# Mutations in a minibinder against a bacterial YbaK domain protein

The target is a bacterial YbaK/aminoacyl-tRNA synthetase-associated domain-containing protein.

Target sequence: MDVDRYCPAQRQECHTQTTYCRSATASMSFYKILEVLEQHQIECIVHKHAAVITIEDAEKKASSLVEGLIKTIVFHIKDTAWVLAGIPCHARVDYRKLSAALGVNRRQLRSASPEDVRRVLGFEIGGVGPFPVQDDVQIIFDEGLRFHDRVRCGCGKNTRTLELKFTDLLHVSGGELHPIIRT

Starting binder sequence: DIAAAFGLTAEEARELIRILRRFIRAEIDDDDDERYMRRYFGWLLKAIRRKDRDEFLMTLAYLIQEFGEAFLRVLRRFLRRVRRRRRRRRRRSQ

All structures and binding effects described here are predicted by computation, and none is measured in a laboratory.

Design 1. Adding D32N, R39Y, K46E and E66D to the starting binder, the first template, is a predicted loss for binding. In the template, binder D32 and E66 form salt bridges with target R106 and R92, respectively. D32N removes a charge and E66D shortens a side chain, so both bridges may suffer. The variant cannot be placed reliably on the target, however, and no single mutation can be blamed. The template is unchanged.

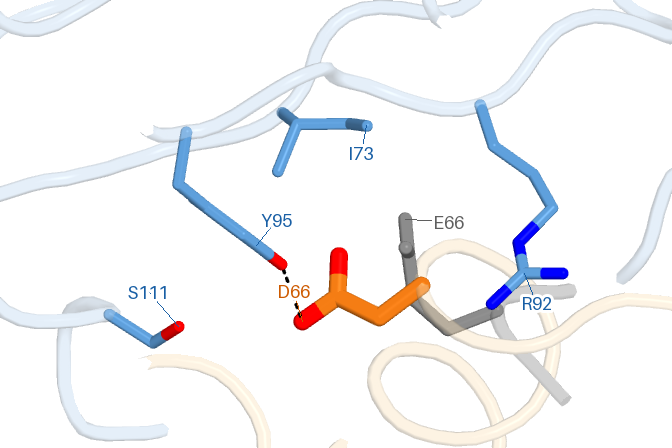
E66D with target I73, R92, Y95 and S111, showing the old side chain in gray, the new one in orange and target residues in blue. Only one of the repeated predictions is pictured each time, with dashes for its possible hydrogen bonds; the discussion ignores those that don't recur across predictions.

Design 2. The E66R/E69D variant is predicted to bind the target worse. Its position on the target is uncertain, but E66R turns the acidic partner of target R92 into another positive charge, which plausibly replaces attraction with repulsion. E69D keeps a negative charge at a site near target E56. Neither mutation is kept.

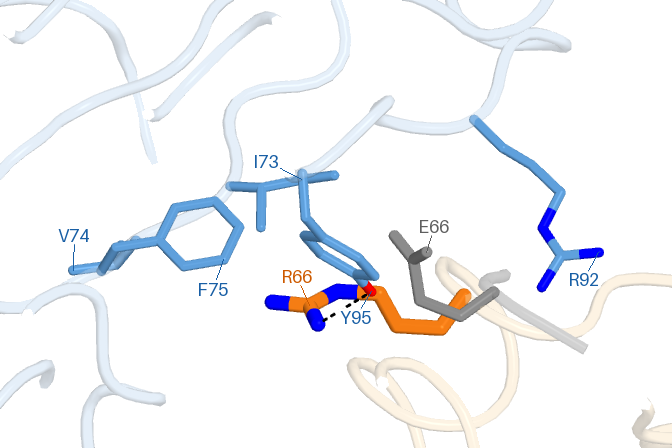
E66R with target I73, F75, R92 and Y95.

Design 3. What Y40D and D54L do to predicted binding is weaken it greatly. Binder Y40 lies against target S111 and hydrogen-bonds to it, whereas binder D54 only grazes target R118. Trading the aromatic ring for a short, charged side chain therefore seems the likelier cause, although the variant gives no dependable structure to check. Both mutations are dropped.

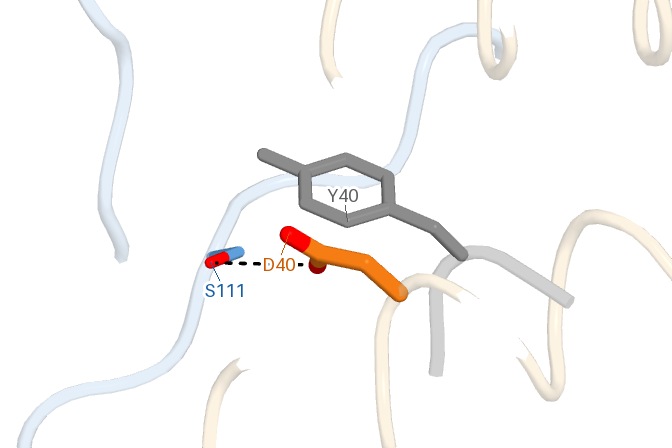
Y40D with target S111.

Design 4. M58E is flagged as a predicted affinity gain. Binder M58 rests on target P114 and I125; the glutamate keeps the I125 contact and forms a salt bridge with target R118. Binder E55 gives up its own bridge to R118 and its contacts with target E115, while binder A61 gains a contact with target I125 and binder E66 a hydrogen bond to target S111. Position 58 appears to be the better place from which to pair an acid with R118. This design becomes the template.

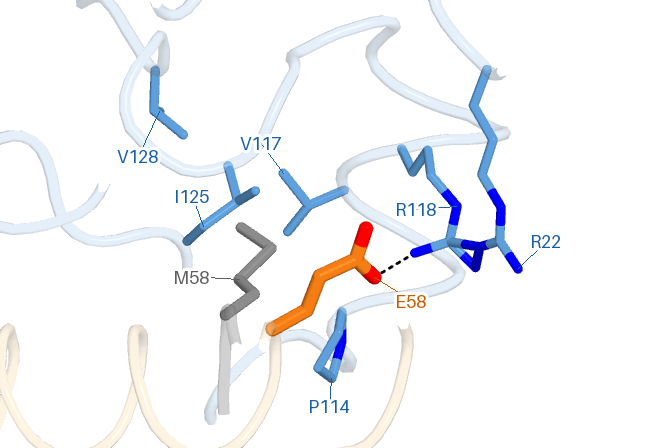
M58E with target R22, P114, R118 and I125.

Design 5. The combination of D30F, R35A, R53E and R76Q is a large predicted loss for binding. In the template, binder D30 forms a salt bridge with target R182, and binder R35 hydrogen-bonds to the backbone of target R106. Binder R53 has no lasting contact, and binder R76 only brushes target E56. Removing the polar side chains at 30 and 35 may explain the loss, but the variant's binding mode is unresolved and the mutations are not tested separately. The template stands.

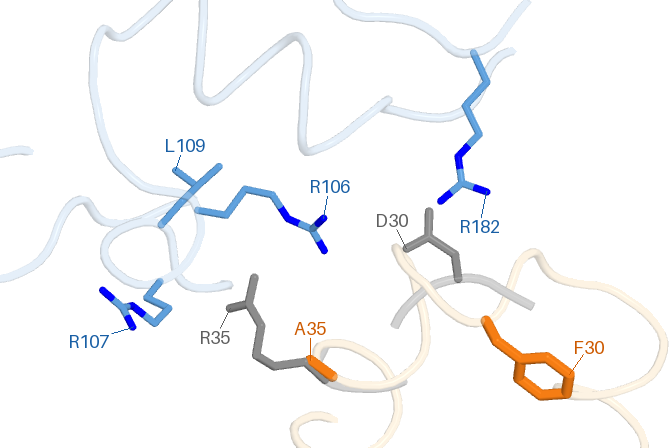
R35A and D30F with target R106, R107, L109 and R182.

Design 6. The D33W/D54N variant is expected to bind the target far worse. Binder D33 forms salt bridges with both R92 and R182 of the target, while binder D54 makes no consistent contact. No trustworthy complex emerges, but a bulky, neutral tryptophan is probably a poor substitute for an acid between two arginines. The variant is set aside.

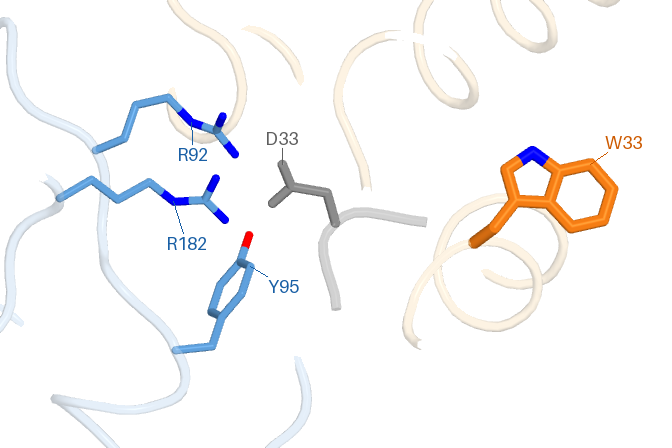
D33W, with the variant laid onto the template's pose, beside target R92, Y95 and R182.

Design 7. What Y36H does to computed binding is strengthen it greatly. Binder Y36 contacts target F75, Y95, L109, R110 and S111 and hydrogen-bonds to the L109 backbone. Histidine stays against F75, Y95 and R110 but hydrogen-bonds instead to both the backbone and the side chain of S111. Binder R39 also gains a bond to that backbone, and binder T59 and Y62 reach target P114 and V128, respectively. The smaller ring, whose nitrogens can donate and accept hydrogen bonds, seems to suit this partly aromatic, partly polar site. Y36H joins M58E in the template.

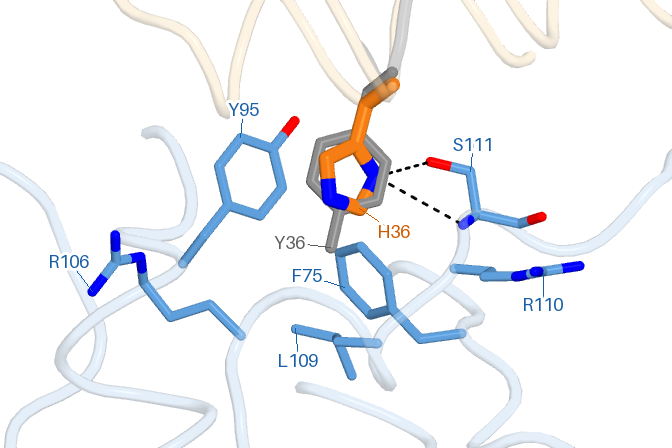
Y36H with target F75, Y95, L109, R110 and S111.

Design 8. W43Y with F67D is flagged as a large predicted affinity loss. Binder W43 covers target A112, S113 and P114, and binder F67 lies against target R92. Tyrosine offers less surface than tryptophan, and aspartate removes the other ring altogether, even though its charge might suit an arginine. Lost packing is a reasonable inference, but the variant has no well-defined placement. Neither mutation is carried forward.

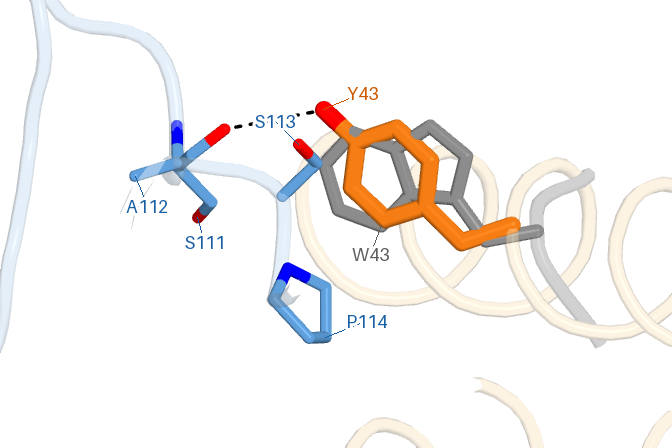
W43Y with target S111, A112, S113 and P114.

Design 9. Together, I28L, R39H, E55L and Y62M are a predicted gain for binding. R39H removes a positive charge near target R110, at the cost of the bond to the target S111 backbone. Binder L55 meets target P114, where E55 had no stable contact. Binder M62 keeps the tyrosine's contacts with target P114, V117 and I125 and exchanges V128 for S113. Position 28 stays out of contact. The binder also shifts, pairing its K46 with target E115 and bringing its L8 onto target I55. Reduced repulsion and nonpolar packing around P114 may both contribute. All four mutations enter the template.

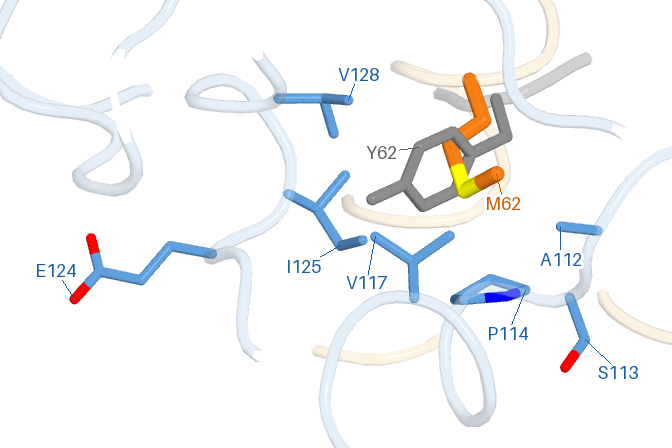
Y62M with target S113, P114, V117, I125 and V128.

Design 10. The I2P variant is predicted to bind the target about equally well. Neither isoleucine nor proline at binder position 2 touches the target consistently. Binder R35 loses its hydrogen bond to the target R106 backbone, apparently at little cost. The template retains I2.

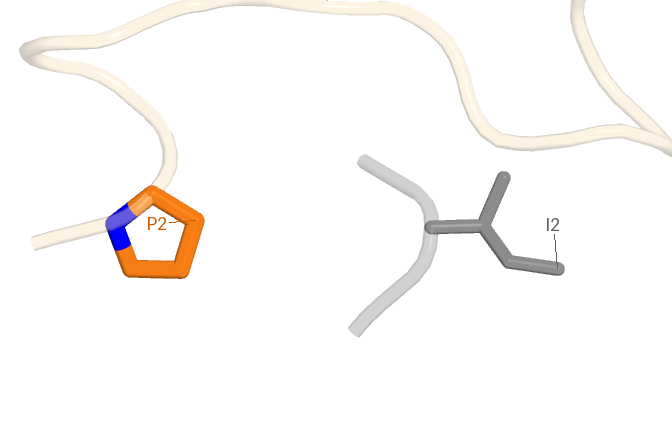
I2P, with the template laid onto the new pose and no target residue near enough to draw.

Design 11. What R35Q and L57F do to modelled binding is leave it about as is. Binder Q35 loses the arginine's bond to the target R106 backbone and its contact with target R107, but also escapes the like charge of R107, so these effects may cancel. Binder F57 sits on target I53, T54 and I55, just as the leucine does. The template is unchanged.

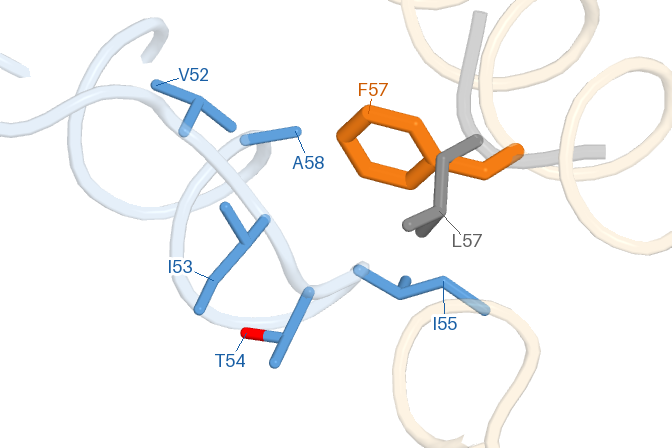
L57F with target I53, T54 and I55.

Design 12. A13Q with L57F is flagged as a predicted affinity gain. The binder shifts, and its F57 now lies on target Y20 and I53, leaving T54 and I55. In the binder's first helix, I2 reaches target T54 and F6 reaches target Q17 and T18, while binder L8 and L60 lose contact with target I55. The new packing may account for the gain. However, L57F brings no benefit alongside R35Q, and binder position 13 is out of contact before and after, so the contacts do not explain the part A13Q plays. Both mutations enter the template.

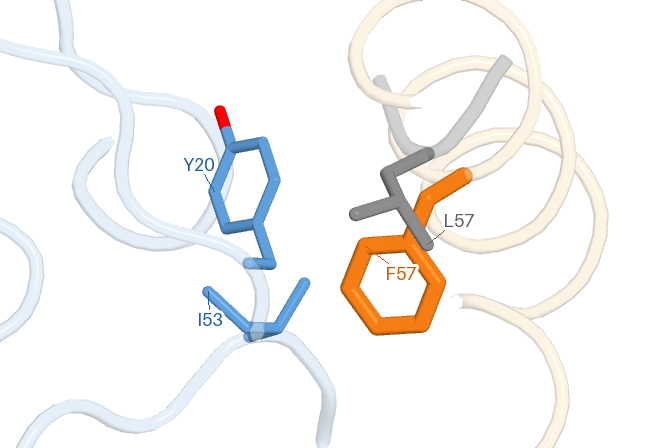
L57F, with the template laid onto the new pose, beside target Y20 and I53.

Design 13. The pair D54M and M62H is predicted to be roughly binding-neutral. Binder M54 loses the aspartate's contact with target Y20 and its salt bridge with target R22. Binder H62 holds target P114 and V117 but not S113 or I125, and binder F6 leaves target Q17, T18 and T19. New contacts may compensate: binder D32 pairs with target R96, and binder L55 and T59 touch target E115 and P114, respectively. Neither mutation is adopted.

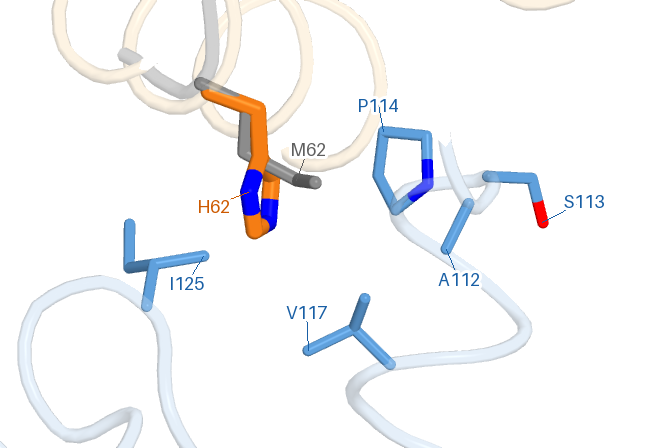
M62H with target S113, P114, V117 and I125.

Design 14. The D1E/H36L/E58K/F67Y variant is computed to bind the target far worse. Binder L36 bonds to target S111 only through its own backbone and loses target F75. Binder K58 keeps only target I125, forfeiting the glutamate's salt bridges with target R22 and R118 and its hydrogen bond to target Y20. These losses probably outweigh a new hydrogen bond from binder Y67 to target Y95 and the withdrawal of binder residue 1 from the like charge of target D57. This reading agrees with designs 4 and 7. The template stands.

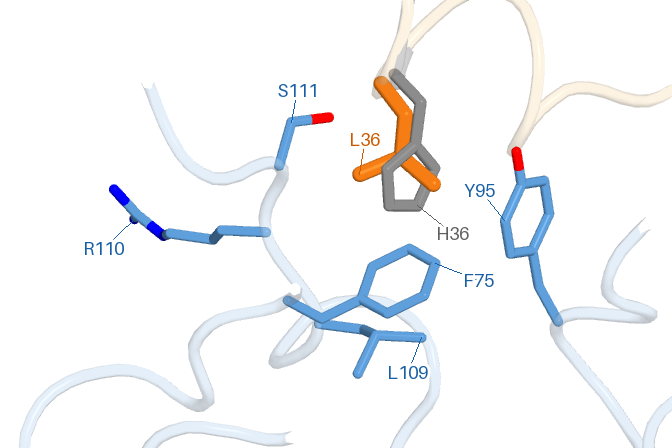
H36L with target F75, Y95, R110 and S111.

Design 15. What K46V, D54W, M62T and Q65W do to predicted binding is weaken it sharply. Binder V46 and W54 fall out of contact, removing salt bridges with target E115 and R22, and binder D52 loses its bridge to R22 as well. The short binder T62 only skims target P114 and I125, which methionine covers. Binder W65 adds packing on target T54 and I55 while staying on K71, but this apparently cannot make up for the rest. None of the four is kept.

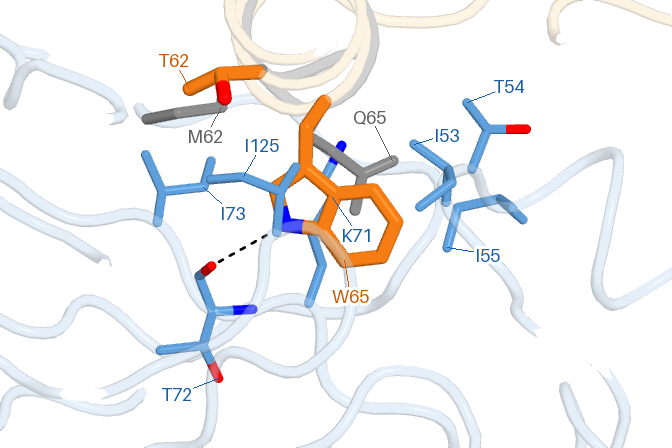
Q65W and M62T with target T54, I55, K71, T72 and I125.

The best design overall is design 12, which is predicted to bind far better than the starting binder and has a confidently modelled interface. It carries A13Q, I28L, Y36H, R39H, E55L, L57F, M58E and Y62M.

Final binder sequence: DIAAAFGLTAEEQRELIRILRRFIRAELDDDDDERHMRHYFGWLLKAIRRKDRDLFFETLAMLIQEFGEAFLRVLRRFLRRVRRRRRRRRRRSQ

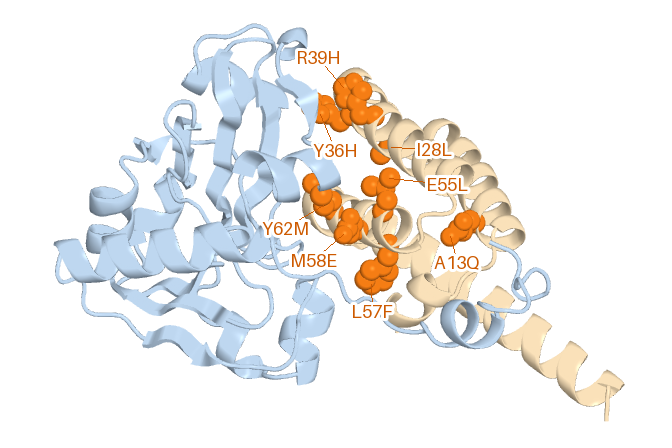
The final complex, with the target in pale blue, the binder in pale orange and side chains that differ from the start as orange spheres.

The predictions favor an interface carried mainly by the binder's third and fourth helices. The clearest preferences, each supported by a single mutation, are histidine at 36, which hydrogen-bonds to target S111 beside F75 and Y95, and glutamate at 58, which pairs with target R118 and, in the final complex, R22. Evidence for the other positions comes from combined mutations and is less direct. It favors acids at binder 32 and 33, facing target R106, R92 and R182, and glutamate at 66, near target R92, Y95 and S111. It also favors aromatic rings at binder 40, 43 and 67, and nonpolar side chains such as L55 and M62 around target P114. Binder F57, against target Y20 and I53, is favored in combination with Q13.

The predictions disfavor positive charges facing the target's arginines, removal of the acid at binder 33, aspartate in place of interface rings, and a side chain at 36 that cannot hydrogen-bond. Binder positions 2, 35, 54 and 62 tolerate some change, but added bulk at 65 is not expected to offset the combined loss of salt bridges and packing elsewhere.